Nanobody variants against a TIGR01244 family phosphatase

The target is a TIGR01244 family phosphatase from Alphaproteobacteria, or possibly one domain of it, and the binder is a 121-residue nanobody.

Target sequence: MSADTARLPAALRQVANGIFVSGQVLPEHVAALAEAGYTTIICNRPDHEAPGQPTAAEIEAEAGKQGIAFYFVPVGQAGITRDMVDTMQKALSEADGLVLAYCRSGARSAHMCTFARP

Starting binder sequence: QVQLVESGGALVQPGGSLRLSCAASGFTSDIHFWRWYRQAPGKEREWVAYISVRRGSTSYEDSVKGRFTISRDDARNTVYLQMNSLKPEDTAVYYCAKYDAVNGSELKRSWGQGTQVTVSS

The two are predicted to dock like this:
Amino acid sequence: MSADTARLPAALRQVANGIFVSGQVLPEHVAALAEAGYTTIICNRPDHEAPGQPTAAEIEAEAGKQGIAFYFVPVGQAGITRDMVDTMQKALSEADGLVLAYCRSGARSAHMCTFARP
Amino acid sequence: QVQLVESGGALVQPGGSLRLSCAASGFTSDIHFWRWYRQAPGKEREWVAYISVRRGSTSYEDSVKGRFTISRDDARNTVYLQMNSLKPEDTAVYYCAKYDAVNGSELKRSWGQGTQVTVSS
Repeated sequence: MSADTARLPAALRQVANGIFVSGQVLPEHVAALAEAGYTTIICNRPDHEAPGQPTAAEIEAEAGKQGIAFYFVPVGQAGITRDMVDTMQKALSEADGLVLAYCRSGARSAHMCTFARP
Repeated sequence: QVQLVESGGALVQPGGSLRLSCAASGFTSDIHFWRWYRQAPGKEREWVAYISVRRGSTSYEDSVKGRFTISRDDARNTVYLQMNSLKPEDTAVYYCAKYDAVNGSELKRSWGQGTQVTVSS
């Protein structure tokens, strides 16, 4: 039995002041993210990319239990649109604490953070 | 190091009101916001309300929307939770949490000891 150990998502790394990216967030990570001071989670991963992948809605529900704002901005094979960039910009501008954007590996999320920052 | 002291918890009848306070001492940070949590007996601690110091934005857990209001007094480093139309389901120990930057890219959550709210006939 682990004694109160917080777990964070794999491949978590900083891409700008207060902005982090990671691989897939699991429901059990969300409480640890809240503890660490995240106020915003952005999902850049479309649902159903892989077997066993938590849906965006499942992560959104866990974020709601912690008062973390959740944005679903899926980046699929069709690429990045202006509407997606606008939503990312809103999420980043409204964040009061740390931001985590995630996809499968964090790469799409890192690109989206680049496009969404001035 | 931030120390948090909650106060204002009491026994009240259903439909009643209470105002909780949480005062912080100590210094911090580039980023700070407050959260209220509560923990009913035998249950996990759950989030109740949020307020940003910088932006003033607020949010609430669904079951308390329209009944609870979070506010703050920055000069006193204090956050408040005005609780109206209280229900037995609101019975819990209420905790405040404050988030402060430690080293520019890491935030630290500080907890208070809690204040008991009991809603019972």

The site on the target comprises a helix end and loop at A34 to T39, another at S93 to G97, the strand residue L98, the stretch G64 to I68, and a patch between Q14 and F20. Numbering is sequential along each chain and follows no antibody scheme. All structures and effects on binding described here are computed, not measured.

Trial 1 makes Y99W in the starting design, and the prediction is improved binding. In the binder's CDR3, tyrosine lies against target E35 and G37 and hydrogen-bonds to the A34 backbone. Tryptophan covers the same residues but bonds to the E35 backbone instead. Its broader ring may fit better over the surface that glycine leaves open. This variant becomes the running best.

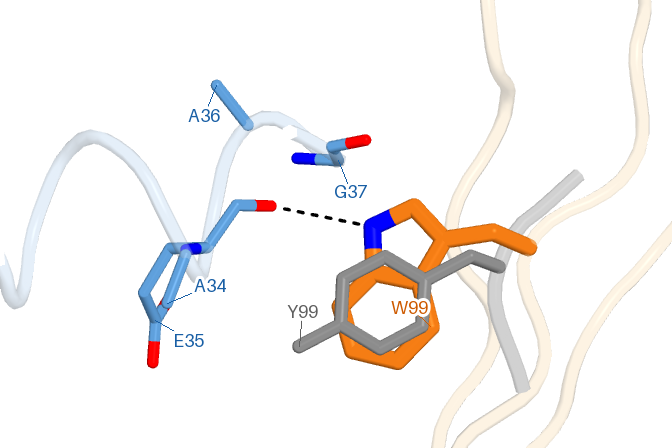
Y99W beside target A34, E35, A36 and G37, with the old side chain in gray, the new one in orange and target residues in blue. Throughout, dashed lines are the polar contacts of just the one model drawn; a bond that most other predictions lack is treated as absent in the text.

Trial 2 is D30S+G104D, and binding probably improves over the running best. Binder position 30, in CDR1, has no stable contact as either residue. In CDR3, G104 makes a backbone hydrogen bond with target G18, whereas D104 only grazes Q14, N17 and G18. Binder S105 also loses its hydrogen bonds to target Q14 and G18. The contacts do not explain the gain, and neither mutation can be credited alone. Both are carried forward.

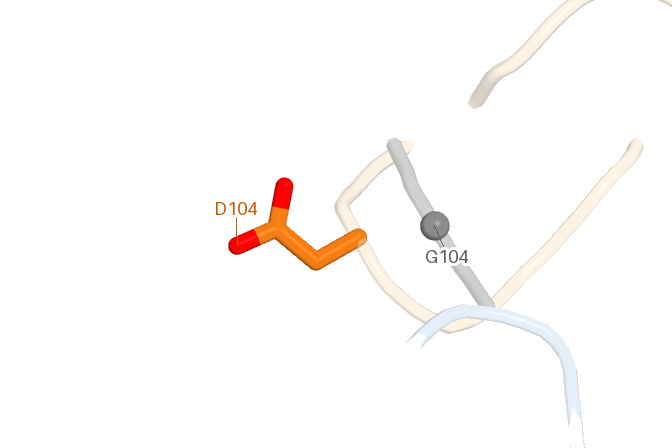
G104D, with the old binder laid onto the new pose and no target residue near enough to draw.

In trial 3, with L107I, the predicted affinity falls. Leucine in CDR3 rests against target G37 and L98, while isoleucine keeps L98 but trades G37 for G97. Among other shifts, binder R54 loses its salt bridge to target D96, and binder S105 leaves target F20. The two side chains are similarly hydrophobic, so the cost probably comes from shape, with isoleucine branching closer to the backbone. L107 stays.

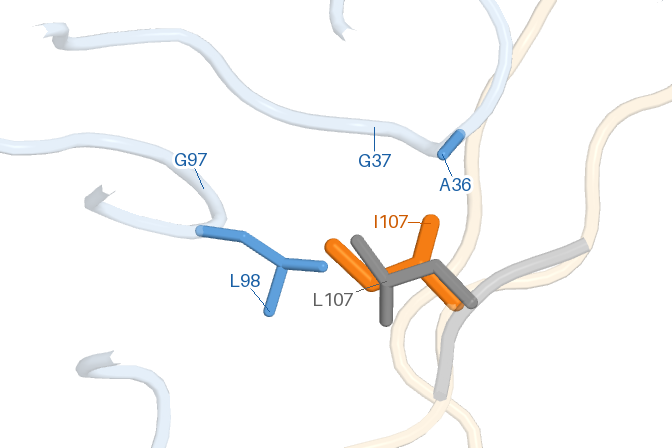
L107I with target A36, G37, G97 and L98.

In trial 4, the F33N variant is predicted to lose much of its affinity. In the running best, this CDR1 phenylalanine spans target G37, T39, D96 and G97, linking two loops of the site. The variant has no reliably modelled pose, so its contacts are unknown. A small polar amide is probably a poor substitute for a ring that can lie across both glycines. F33 is kept.

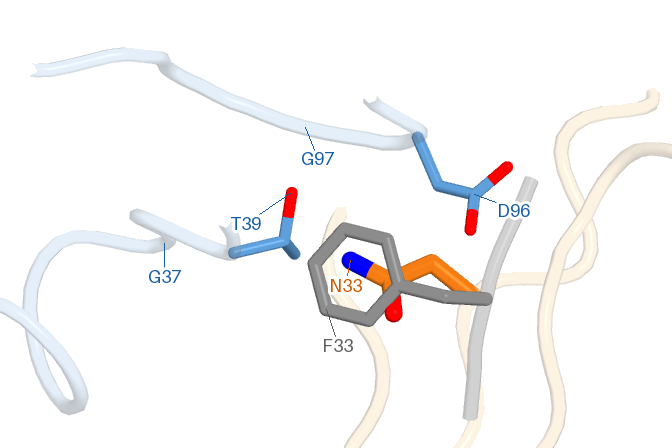
F33N laid onto the earlier design's pose, with target G37, T39, D96 and G97.

For S105Y, trial 5, computed binding is much lower. Serine in CDR3 touches target F20, and tyrosine touches both F20 and Q14. Hydrogen bonds also appear from binder S57 to target D96 and between the backbones of binder D104 and target G18. These additions leave the drop unexplained, and show that more contact need not mean a better design. The mutation is dropped.

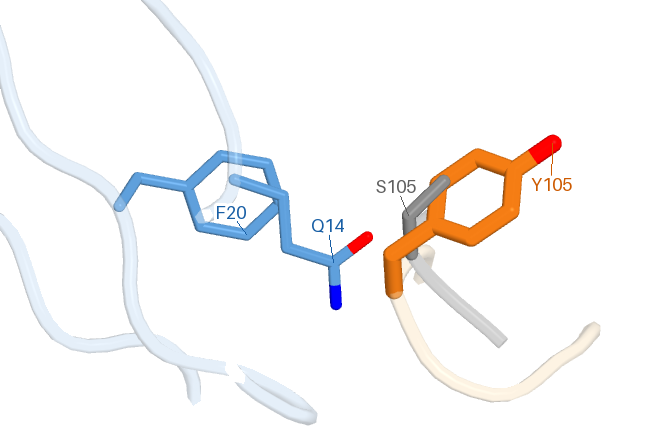
S105Y with target Q14 and F20.

In trial 6, R54H+R109Y is expected to lower affinity sharply. R54 in CDR2 forms a salt bridge with target D96 and hydrogen-bonds to the S93 and A95 backbone, while histidine makes no lasting contact. R109 in CDR3 forms a salt bridge with target E35, and tyrosine stays against that residue with a neutral hydrogen bond. Losing positive charge opposite these acidic residues is a plausible cause, though the share of each mutation is unknown. Both arginines stay.

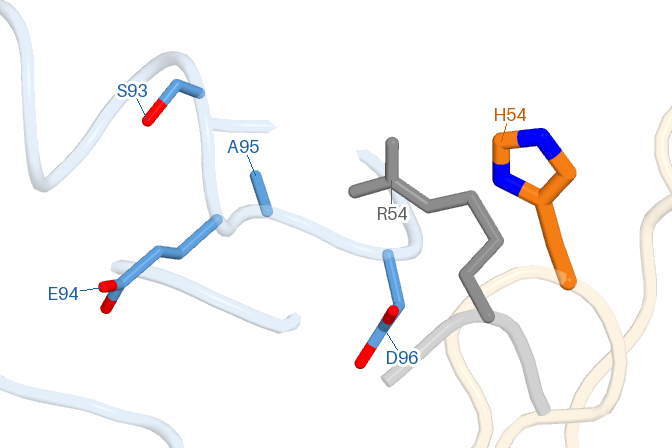
R54H with target S93, E94, A95 and D96.

Trial 7 is R54G+W99R, and modelling indicates severely impaired binding. Glycine removes the side chain that reaches target S93, A95 and D96, and arginine replaces the flat ring over target E35 and G37 with a flexible, charged chain. No dependable complex emerges, and either change could be responsible. Neither is kept.

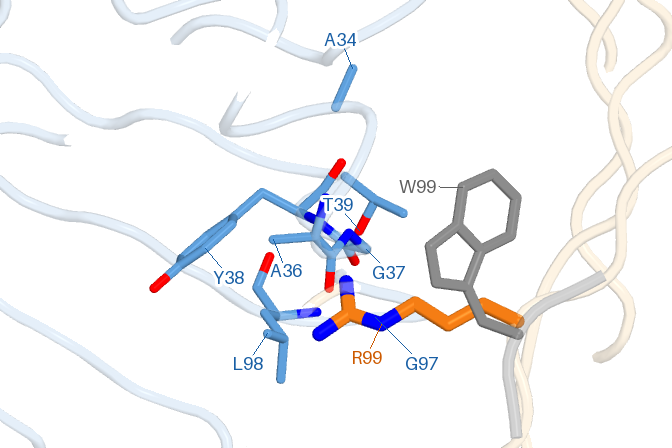
W99R laid onto the earlier design's pose, with target A34, A36, G37, Y38, T39, G97 and L98.

For the W99M variant in trial 8, binding probably deteriorates a great deal. The variant cannot be placed on the target with confidence. Methionine is hydrophobic, but has neither a ring to lay over target E35 and G37 nor a side-chain donor for the nearby backbone. Tyrosine and tryptophan offer both, which suggests that hydrophobicity alone is not enough here. W99 remains.

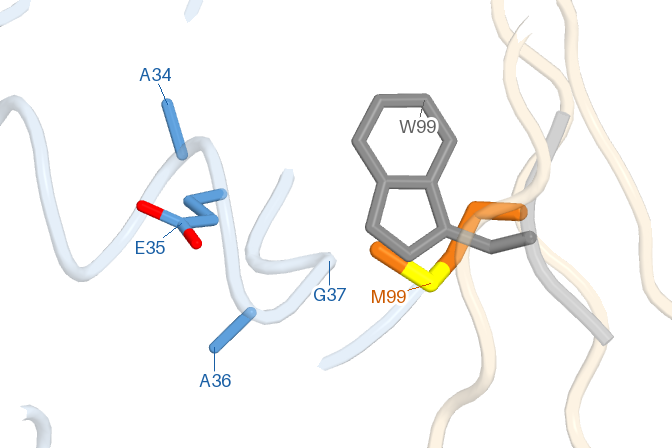
W99M laid onto the earlier design's pose, with target A34, E35, A36 and G37.

With H32N+F33K in trial 9, modelled affinity falls steeply. Binder H32 only brushes target D96, whereas F33 sits across target G37, T39, D96 and G97. The variant's pose is too uncertain to give contacts. Given the result for F33N, losing the ring is the likelier cause, although H32N may contribute. The running best is unchanged.

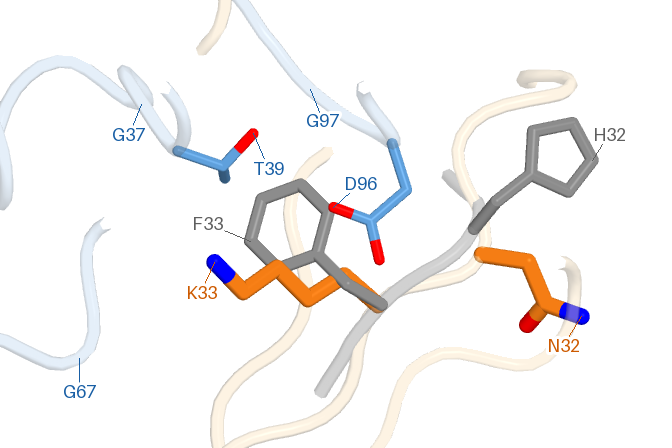
H32N+F33K with target G37, T39, G67, D96 and G97.

In trial 10, the F33N+R109K variant loses a great deal of predicted affinity, and no trustworthy pose is found. Lysine keeps the charge that binder R109 presents to target E35, but asparagine again removes the ring between the target's loops. F33N is already very costly alone, so this says little about R109K. Both are dropped.

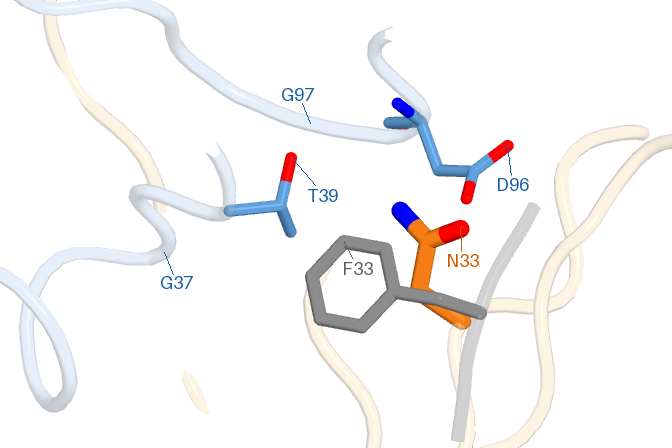
F33N superimposed on the earlier design's pose, beside target G37, T39, D96 and G97.

For Y50N+L107S in trial 11, predicted binding is far lower. Y50 in CDR2 leans on target T39 and hydrogen-bonds to D96, while binder L107 covers target G37 and L98. Both replacements are smaller and polar, so they probably give up nonpolar contact. There is no reliable pose to confirm this, and the two effects cannot be separated. Neither mutation is retained.

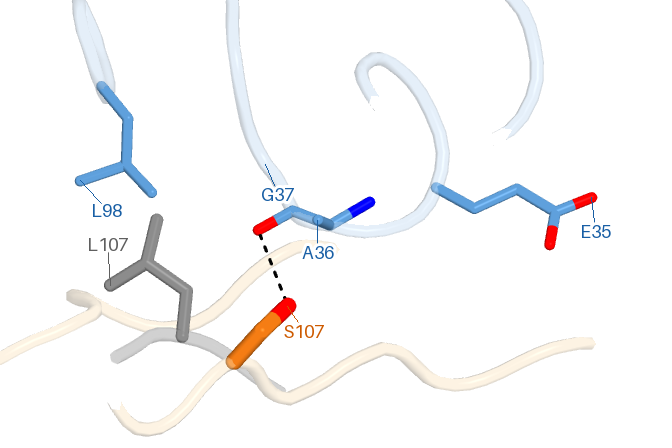
L107S with target E35, A36, G37 and L98.

In trial 12, R35Y is expected to reduce affinity greatly. This CDR1 arginine hydrogen-bonds to the backbone of target A34 and Y38, and the tyrosine variant has no well-defined placement. Arginine's flexible chain and forked tip can serve several carbonyls at once, which a rigid ring with a hydroxyl probably cannot match. R35 stays.

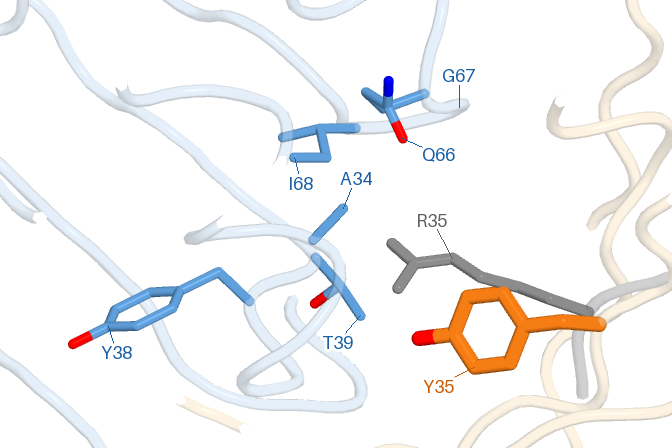
R35Y laid onto the earlier design's pose, with target A34, Y38, T39, Q66, G67 and I68.

Trial 13 is H32R+A101S, and the computed result is improved binding. Where histidine only skims target D96, arginine hydrogen-bonds to its backbone. Binder position 101 has no stable contact before or after. Elsewhere, binder D104 and S105 gain hydrogen bonds to target N17 and Q14 respectively, while binder Y50 loses its bond to D96. Arginine's longer reach may account for the gain, but A101S could also help by shaping CDR3. Both join the running best.

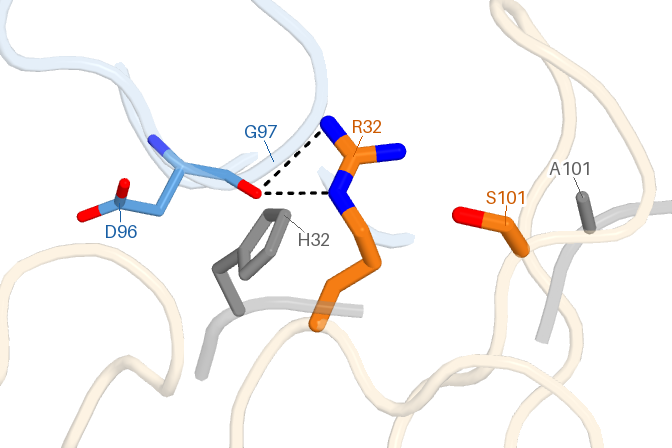
H32R+A101S with target D96 and G97.

For R55K+L107R in trial 14, binding probably deteriorates severely. Lysine in CDR2 keeps the salt bridge to target D96 and the hydrogen bond to the E94 backbone, though it no longer nestles against those residues. R107 loses leucine's contacts with target G37 and L98, and binder W99 loses its bond to the target E35 backbone. Putting a charge at a nonpolar contact seems the larger problem, but it is not tested alone. Neither mutation is kept.

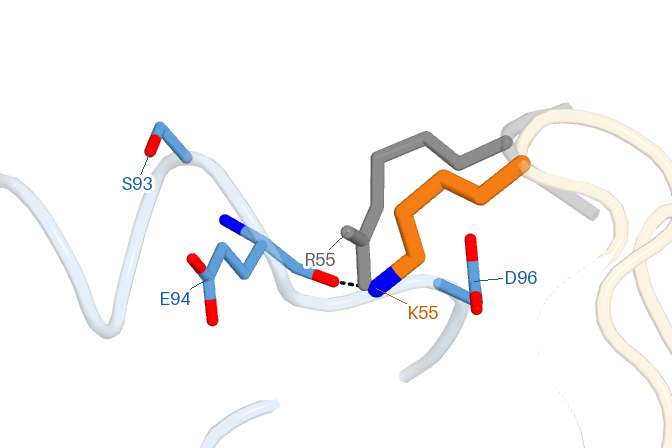
R55K with target S93, E94 and D96.

With R32Y in trial 15, predicted affinity falls sharply. The arginine's hydrogen bond to the target D96 backbone gives way to a glancing contact. Binder D104 also loses its bond to target N17, although binder Y50 regains its bond to D96. Like histidine, tyrosine scarcely engages this loop, which suggests that a long, positively charged donor suits the position better than a ring. R32 stays.

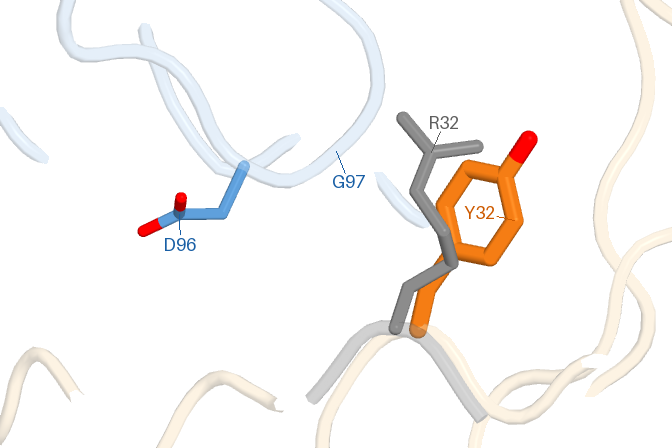
R32Y with target D96 and G97.

In trial 16, the Y50H+R55K variant is predicted to keep about the same affinity. Histidine trades tyrosine's contact with target T39 for packing and a hydrogen bond at D96. Lysine loses the D96 salt bridge but bonds to the backbone of target S93 as well as E94. Binder R35 shifts its backbone partners from target A34 and Y38 to Q66 and G67. The gains and losses may cancel, and the running best is unchanged.

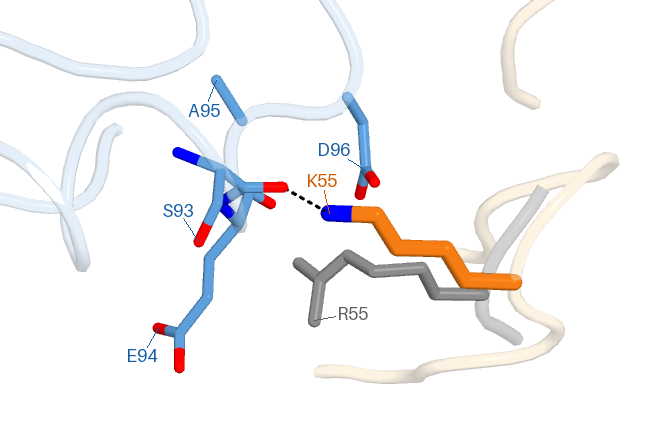
R55K with target S93, E94, A95 and D96.

The best design overall is that of trial 13, which carries D30S+H32R+Y99W+A101S+G104D. It ranks far above the start in predicted binding, and its interface is modelled with confidence.

Final binder sequence: QVQLVESGGALVQPGGSLRLSCAASGFTSSIRFWRWYRQAPGKEREWVAYISVRRGSTSYEDSVKGRFTISRDDARNTVYLQMNSLKPEDTAVYYCAKWDSVNDSELKRSWGQGTQVTVSS

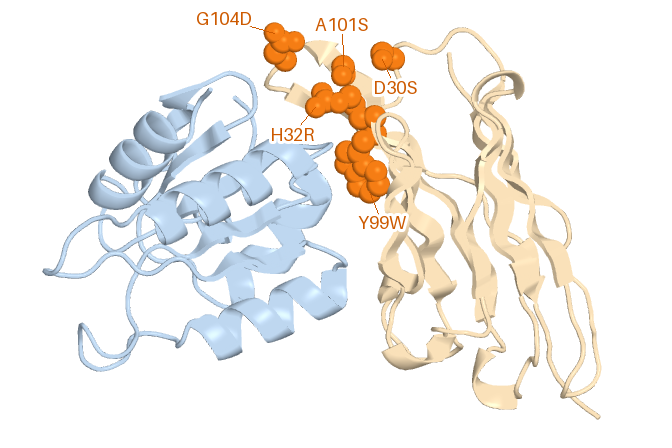
The whole final complex, with the target in pale blue, the binder in pale orange and the side chains that differ from the start as orange spheres.

The predictions favor a binder that covers the surface around target G37 with well-fitted nonpolar side chains. That means phenylalanine at 33 reaching to target T39 and G97, leucine at 107 against target L98, and at 99 an aromatic residue that can donate a hydrogen bond, preferably tryptophan. Around this center they favor arginines: binder R32 and R35 for the target's backbone and, on evidence from paired mutations only, R54 and R109 for target D96 and E35. Binder W47 lies against target K65 to G67 but is not varied.

Binder positions 50 and 55 tolerate histidine and lysine together, while 105 does much better as a small serine than as tyrosine. The changes the predictions disfavor are removing the rings at 33 or 99, altering the shape or polarity of 107, placing tyrosine at 32 or 35, and withdrawing positive charge from the target's acidic residues.